The target is a phage tail protein, or possibly one domain of it, and the binder is an antibody Fv. All structures and outcomes here are computed rather than measured, so any effect on binding is a prediction that may not hold.

Target sequence: MSNTYKTISGDMWDSIAFKALGGERYTDRLIKANLQYRETVIFPAGVVLELPAIEPEISAALPPWKEAGNE

Starting design: VH: QVQLQQSGPELVRPGVSVKISCKGSGHGFSESNIHWVRQSHVKSLEWIGVIVVLSGLINYNQRFKGKATMTVDKSSSTAYLELARLTSEDSAIYYCSREDLETLANLAYWGQGTTLTVSS VL: DIMLTQSPLSLPVSLGDQASISCRSSQGLVDIFGNTYLEWYLQKPGQSPKLLIYKASNRFSGVPDRFSGSGSGTDFILKISRVEAEDLGVYYCFQSFDSPETFGGGTKLEIK

A model of the two together, with the target as the first chain:
Amino acid sequence: MSNTYKTISGDMWDSIAFKALGGERYTDRLIKANLQYRETVIFPAGVVLELPAIEPEISAALPPWKEAGNE
Amino acid sequence: QVQLQQSGPELVRPGVSVKISCKGSGHGFSESNIHWVRQSHVKSLEWIGVIVVLSGLINYNQRFKGKATMTVDKSSSTAYLELARLTSEDSAIYYCSREDLETLANLAYWGQGTTLTVSS
Amino acid sequence: DIMLTQSPLSLPVSLGDQASISCRSSQGLVDIFGNTYLEWYLQKPGQSPKLLIYKASNRFSGVPDRFSGSGSGTDFILKISRVEAEDLGVYYCFQSFDSPETFGGGTKLEIK
Repeated sequence: MSNTYKTISGDMWDSIAFKALGGERYTDRLIKANLQYRETVIFPAGVVLELPAIEPEISAALPPWKEAGNE
Repeated sequence: QVQLQQSGPELVRPGVSVKISCKGSGHGFSESNIHWVRQSHVKSLEWIGVIVVLSGLINYNQRFKGKATMTVDKSSSTAYLELARLTSEDSAIYYCSREDLETLANLAYWGQGTTLTVSS
Repeated sequence: DIMLTQSPLSLPVSLGDQASISCRSSQGLVDIFGNTYLEWYLQKPGQSPKLLIYKASNRFSGVPDRFSGSGSGTDFILKISRVEAEDLGVYYCFQSFDSPETFGGGTKLEIK
């Protein structure tokens, strides 16, 4: 299980939280795990971030049977 | 309107250092990342690295570590590229560039270029 | 490092022709949302490069609609539907997916 995310040019905190953690609601947890970068608005490529542990049902991801046409 | 204005051409001897400036005007300099790119007569475009203006975070292309030093002065909206221990292989045109903040298109705005000639 | 290989190196055309320029990446440039981190630039003689296409297929502001970008996986194409004199110069592809960010070697579009 990967504990890291390498940024792509143009990444922002909320888009990374959505991509790597399953929801923008996890943005604060992501920042807390990477406080040395907290002032960054737009990431360049190649920055390695630590990923906090997130349980699947706490993420914004839907169960497989709900992905068709629901939030 | 976004503009990047670079310092003028440099003709220098081998072994010295040079510092090239890139002054931004218009909106968004402090929120942006400033890239440096070089172009030699032999080679196409090479990416040197990027500096995040707001935080000072820097990512160098490994090929330019020890050669290039990037800094930024937020109060004057100016980024700098210093090149050390120059040789004829460093003769090139050096560009600064930044992204478009609305689309996040990379390298959307470019300075006019600074020609560096290192005499043999 | 991600290597970008452009072809052809030189593309002679007559005005009004269609032109196609290829860029092949040594690895995929797509994130999990389907965004493709490939840009195209034109550099006219004596000028800085100018952005034409971002995210593989989107024209940047002010770019004529005769320019189009496409591609899948690792293979990308820039097309010019009717070449005009102002389109002559060297075309570069560029990837911003991983560090170091890298350029293709360039394709010179020139008159026959």

Residues are numbered sequentially along each chain, not by an antibody scheme. Binder residues carry VH or VL, and all others belong to the target.

VH mainly covers a target loop running from Y37 to A45. VH V50 and VH V52 rest against P44, VH L54 against V41, VH S55 against E39, and VH L57 against Y37 and V47. VH N33 and VH N59 hydrogen-bond to the backbone of I42 and A45, respectively.

VL faces the region around the target's I8, which lies against VL Y37 and VL F97. Next door, S9 hydrogen-bonds with VH N106 and, backbone to backbone, with VL S96. VL D98 forms a salt bridge with K6. On a target helix, K19 pairs with VL D31 and touches VL I32, while VL F33 covers both F18 and K19.

## Mutant 1: VL F33Y

VL F33, in CDR-L1, lies against the helix residues F18 and K19. With tyrosine there, the model finds binding about as likely as before, and the starting design remains the current lead. The new ring touches the same residues, so its added hydroxyl appears to make little difference.

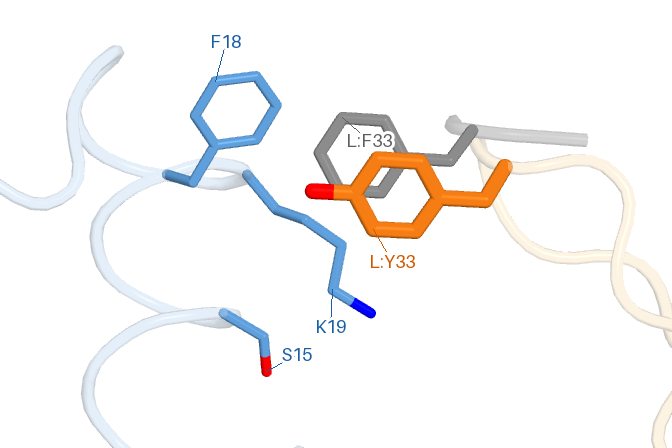
VL F33Y beside target S15, F18 and K19, with the old side chain in gray, the new one in orange and target residues in blue. In every panel, a dashed line is a polar contact in that particular model; the text counts only contacts that most of the models share.

## Mutant 2: VL F33I

The same phenylalanine over F18 and K19 now becomes isoleucine. This mutant is far more likely to bind, by the model, and becomes the current lead. Isoleucine keeps the same partners, so the contacts alone do not explain the gain. A compact, branched side chain may fit against the F18 ring and the hydrocarbon stem of K19 better than a flat ring does.

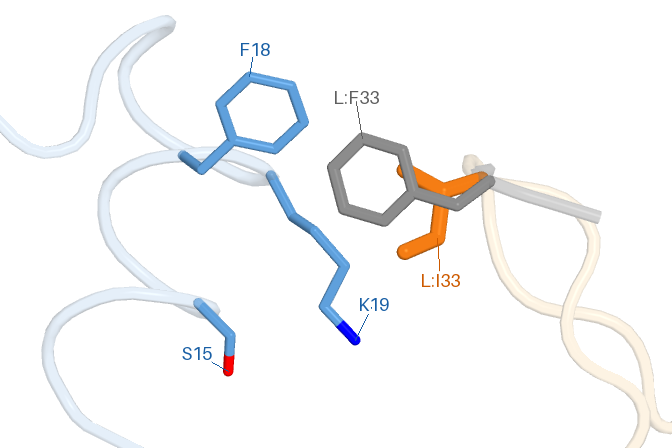
VL F33I with target S15, F18 and K19.

## Mutant 3: VH V50F + VL S99P

VH V50, in CDR-H2, sits against P44, while VL S99, in CDR-L3, only grazes A45 and G46. The model rates the double mutant far less likely to bind, and neither mutation is kept. It cannot place the antibody with confidence, so there are no new contacts to read. Phenylalanine might crowd P44, or proline might distort CDR-L3, but the two effects cannot be separated.

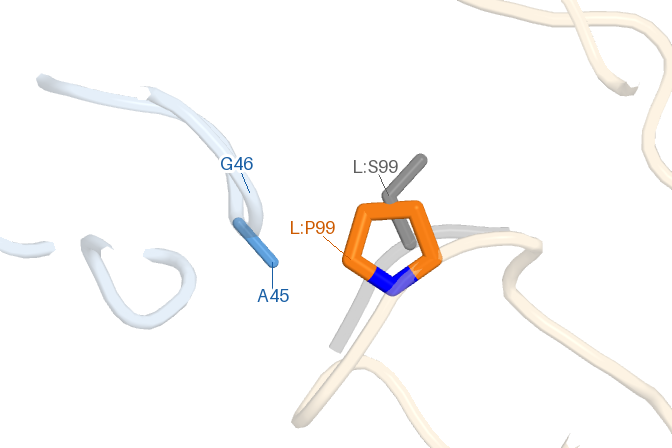
VL S99P with target A45 and G46.

## Mutant 4: VH N106S

VH N106, in CDR-H3, hydrogen-bonds to S9. Serine here makes binding more likely, by the model, and this mutant takes over as the current lead. The bond to S9 survives. Elsewhere, VH L104 comes to rest against G10, and VH S55 loses its packing against E39. A shorter polar side chain may let CDR-H3 settle closer to the target while still satisfying S9.

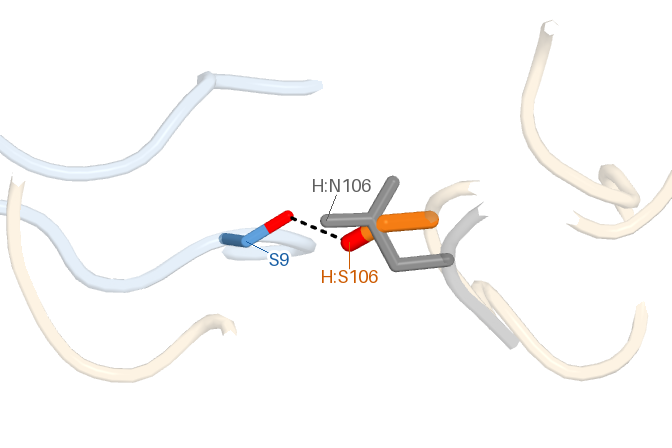
VH N106S with target S9.

## Mutant 5: VL I33F + VL F97N

VL I33, against F18 and K19, returns to phenylalanine, and VL F97, against I8, becomes asparagine. Predicted binding is far less likely, so the current lead stands. No reliable arrangement of the complex emerges. Undoing the isoleucine of mutant 2 could account for much of the drop. A polar amide is also a poor partner for hydrophobic I8, but its share is unknown.

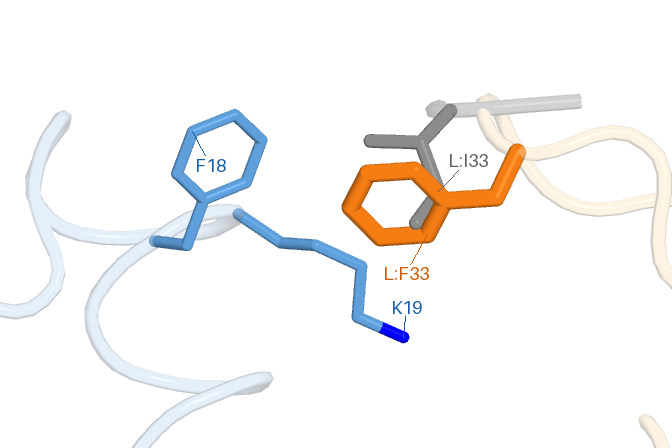
VL I33F with target F18 and K19.

## Mutant 6: VL D31S

VL D31, in CDR-L1, forms the salt bridge with K19. By the model, the serine mutant is far less likely to bind, and aspartate stays. The antibody's position on the target becomes uncertain. Serine is shorter and uncharged, and since this is the only mutation, the result suggests that pairing with K19 helps anchor the interface. Aspartate could also help shape its own loop.

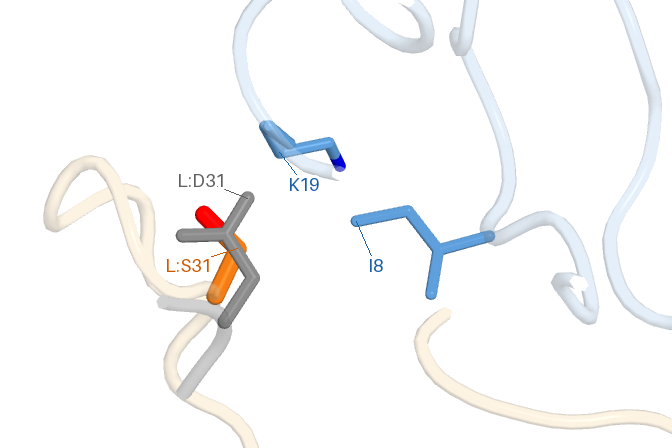
VL D31S with target I8 and K19.

## Mutant 7: VL Y37T

VL Y37, also in CDR-L1, leans on the target's I8. Threonine leaves the modelled likelihood of binding essentially unchanged and is not carried forward. It still reaches I8, and VL D31 now touches I8 too. An aromatic ring seems unnecessary here, perhaps because neighboring residues share the job of covering I8.

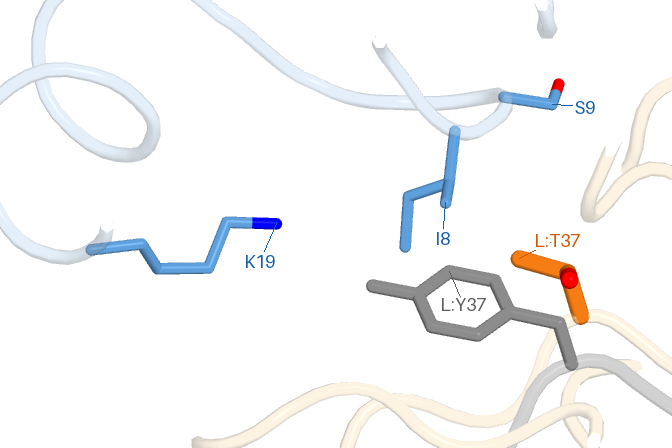
VL Y37T with target I8, S9 and K19.

## Mutant 8: VH S55G + VH E99L

In the current lead, VH S55 of CDR-H2 just brushes T40, and VH E99 of CDR-H3 makes only slight contact with I42. The model judges the pair more likely to bind, and both mutations enter the current lead. VH L99 now nestles against I42, while VH G55 lightly touches E39. Replacing a charge beside an isoleucine with a hydrophobic side chain is a plausible source of the gain. Glycine could also ease the turn of CDR-H2, however, and neither mutation is tested alone.

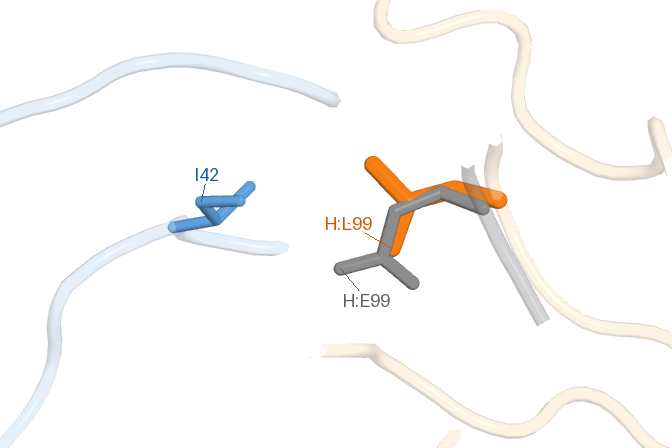
VH E99L with target I42.

## Mutant 9: VH N59I

VH N59, in CDR-H2, hydrogen-bonds to the backbone of A45. With isoleucine, the design is neither more nor less likely to bind in the model, so asparagine is retained. The hydrogen bond disappears, and the new side chain meets V47 instead. The hydrophobic contact may roughly repay the loss of the polar one.

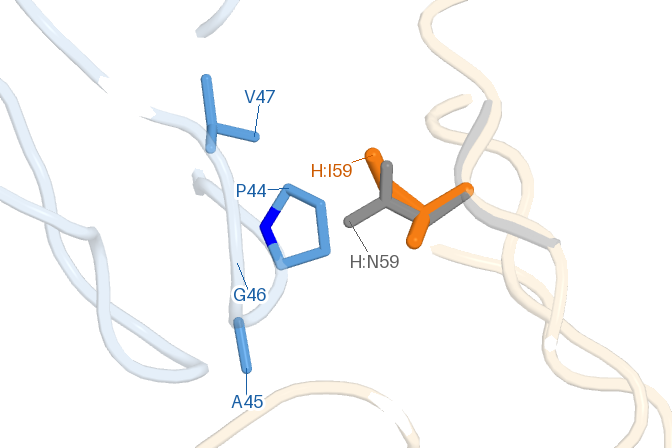
VH N59I with target P44, A45, G46 and V47.

## Mutant 10: VH G55K

VH G55 sits at the edge of contact with E39. Lysine makes the design less likely to bind, according to the model, and glycine stays. The drop comes despite a new salt bridge with E39. An exposed ion pair often gains little over contact with water, and it may not cover the cost of ordering a long side chain or giving up glycine's backbone freedom.

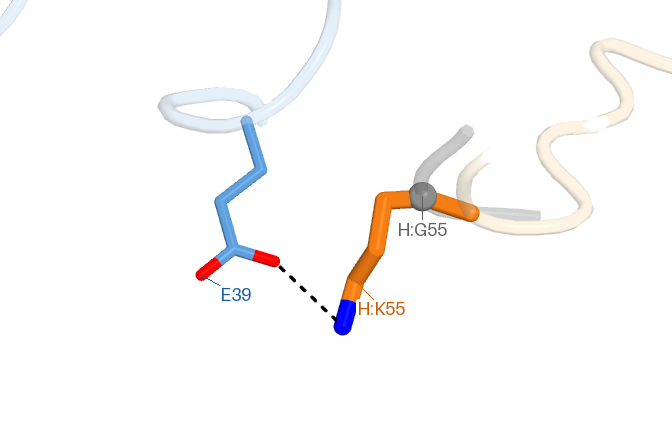
VH G55K with target E39.

## Mutant 11: VL I33H

VL I33, against F18 and K19, is replaced by histidine. The model considers this mutant less likely to bind, and the current lead keeps isoleucine. Histidine still touches both helix residues, but it is flat and more polar. With phenylalanine and tyrosine also trailing isoleucine, the site appears to prefer a branched aliphatic side chain to a ring.

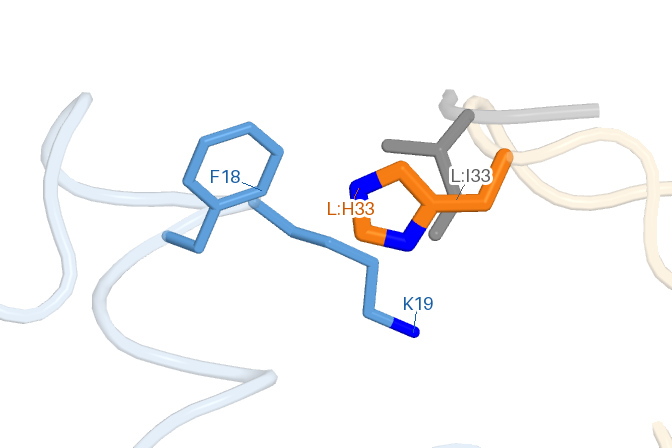
VL I33H with target F18 and K19.

## Mutant 12: VH L54I

VH L54, in CDR-H2, by now only skims E39, T40 and V41. Switching to isoleucine has no clear effect on how likely binding is in the model, and leucine remains. The new side chain makes firmer contact with E39. That probably brings little because an acidic residue offers limited hydrophobic surface.

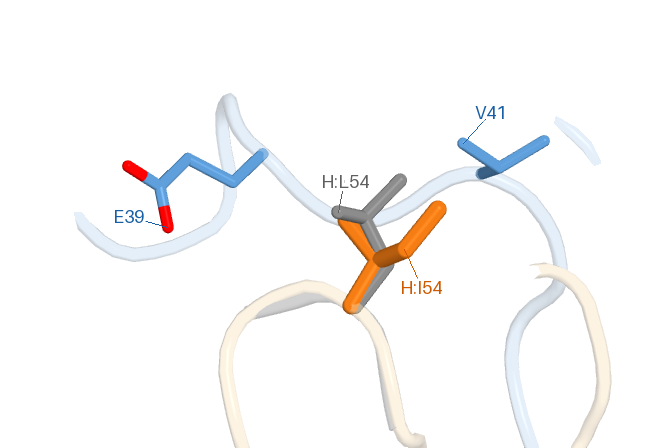
VH L54I with target E39 and V41.

## Mutant 13: VH N33I

VH N33, in CDR-H1, hydrogen-bonds to the backbone of I42. The isoleucine mutant is about as likely to bind as the current lead, by the model, and is set aside. VH I33 lies against I42 in place of the hydrogen bond. Meanwhile, VH L99 loses its contact with I42, and VH S106 its bond to S9. The new packing may simply offset these losses.

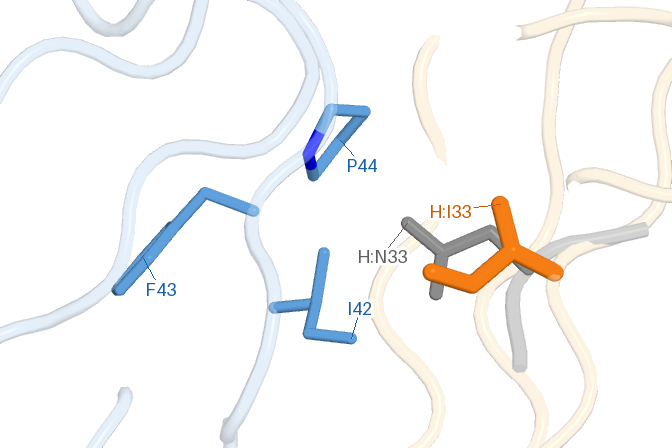
VH N33I with target I42, F43 and P44.

## Mutant 14: VL Y37K

VL Y37, the tyrosine against I8, becomes lysine. The predicted chance of binding holds level, so tyrosine stays. Lysine runs along I8 and S9 and hydrogen-bonds to the S9 backbone. VL D31 gains contact with I8 but also comes near D11, a like charge, which may cancel any benefit. As with threonine, the position seems tolerant when I8 stays covered.

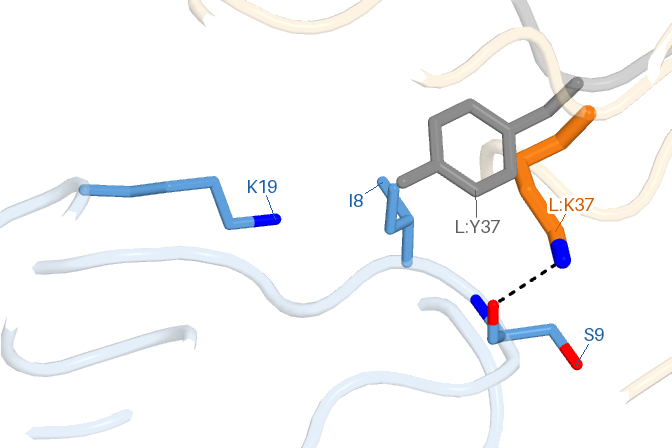
VL Y37K with target I8, S9 and K19.

## Mutant 15: VH E31L

VH E31, in CDR-H1, has only a glancing contact with I42. The model sees no real change in the likelihood of binding, and the mutation is not adopted. Leucine remains just as marginal to I42. This is the same substitution as VH E99L, but here the side chain is probably too far out to bury much surface.

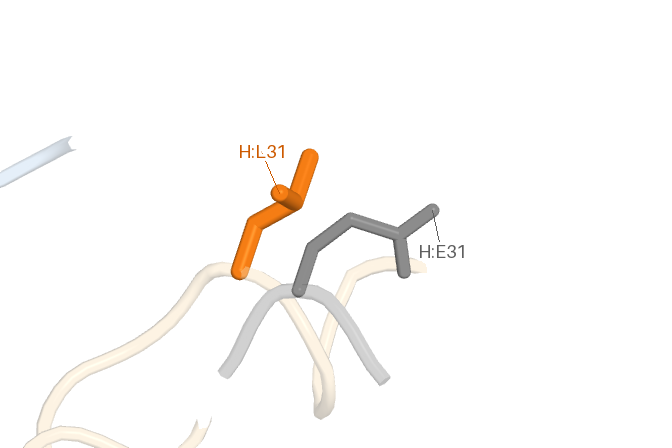
VH E31L, with no target residue close enough to be drawn.

## The resulting design

The best design overall is mutant 8, carrying VH S55G + VH E99L + VH N106S + VL F33I. By the model, it is far more likely to bind than the starting design, and its interface is predicted with confidence.

Final design: VH: QVQLQQSGPELVRPGVSVKISCKGSGHGFSESNIHWVRQSHVKSLEWIGVIVVLGGLINYNQRFKGKATMTVDKSSSTAYLELARLTSEDSAIYYCSRLDLETLASLAYWGQGTTLTVSS VL: DIMLTQSPLSLPVSLGDQASISCRSSQGLVDIIGNTYLEWYLQKPGQSPKLLIYKASNRFSGVPDRFSGSGSGTDFILKISRVEAEDLGVYYCFQSFDSPETFGGGTKLEIK

The starting salt bridges and backbone hydrogen bonds persist. Among the added contacts, VH L99 meets I42, VH L104 covers G10 and M12, VH L57 also reaches P44, and VL E101 rests against A45.

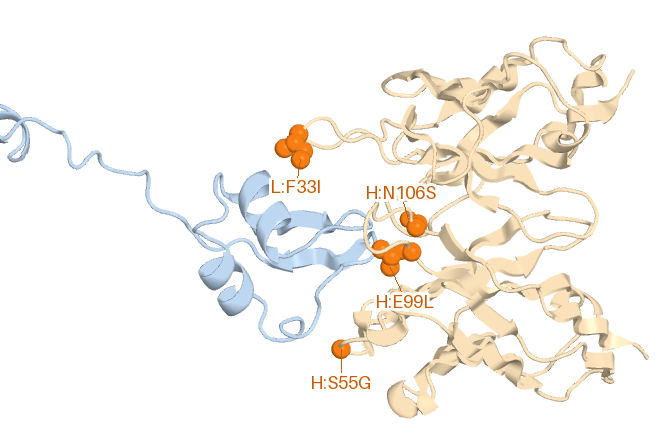
The whole final complex, with the target in pale blue, the binder in pale orange and the side chains that differ from the start as orange spheres.

## What this target wants from a binder

At the target helix, the predictions favor an acidic VL D31 paired with K19 and a branched aliphatic VL I33 against F18 and K19. At S9, they favor serine over asparagine at VH 106, keeping the hydrogen bond with a smaller side chain.

Along I42, P44 and V47, the favored design presents aliphatic side chains: VH V50, VH V52, VH L57 and VH L99. Support for VH L99 is shared with VH G55. VL F97 on I8 and VL D98 on K6 also belong to the modelled interface, though neither is tested alone. VH 31, VH 33, VH 54, VH 59 and VL 37 tolerate the substitutions tried without predicted gain.

The predictions argue against losing the acid at VL 31, placing a ring at VL 33, or putting lysine at VH 55, even though it pairs with E39. They also disfavor the combinations VH V50F + VL S99P and VL I33F + VL F97N.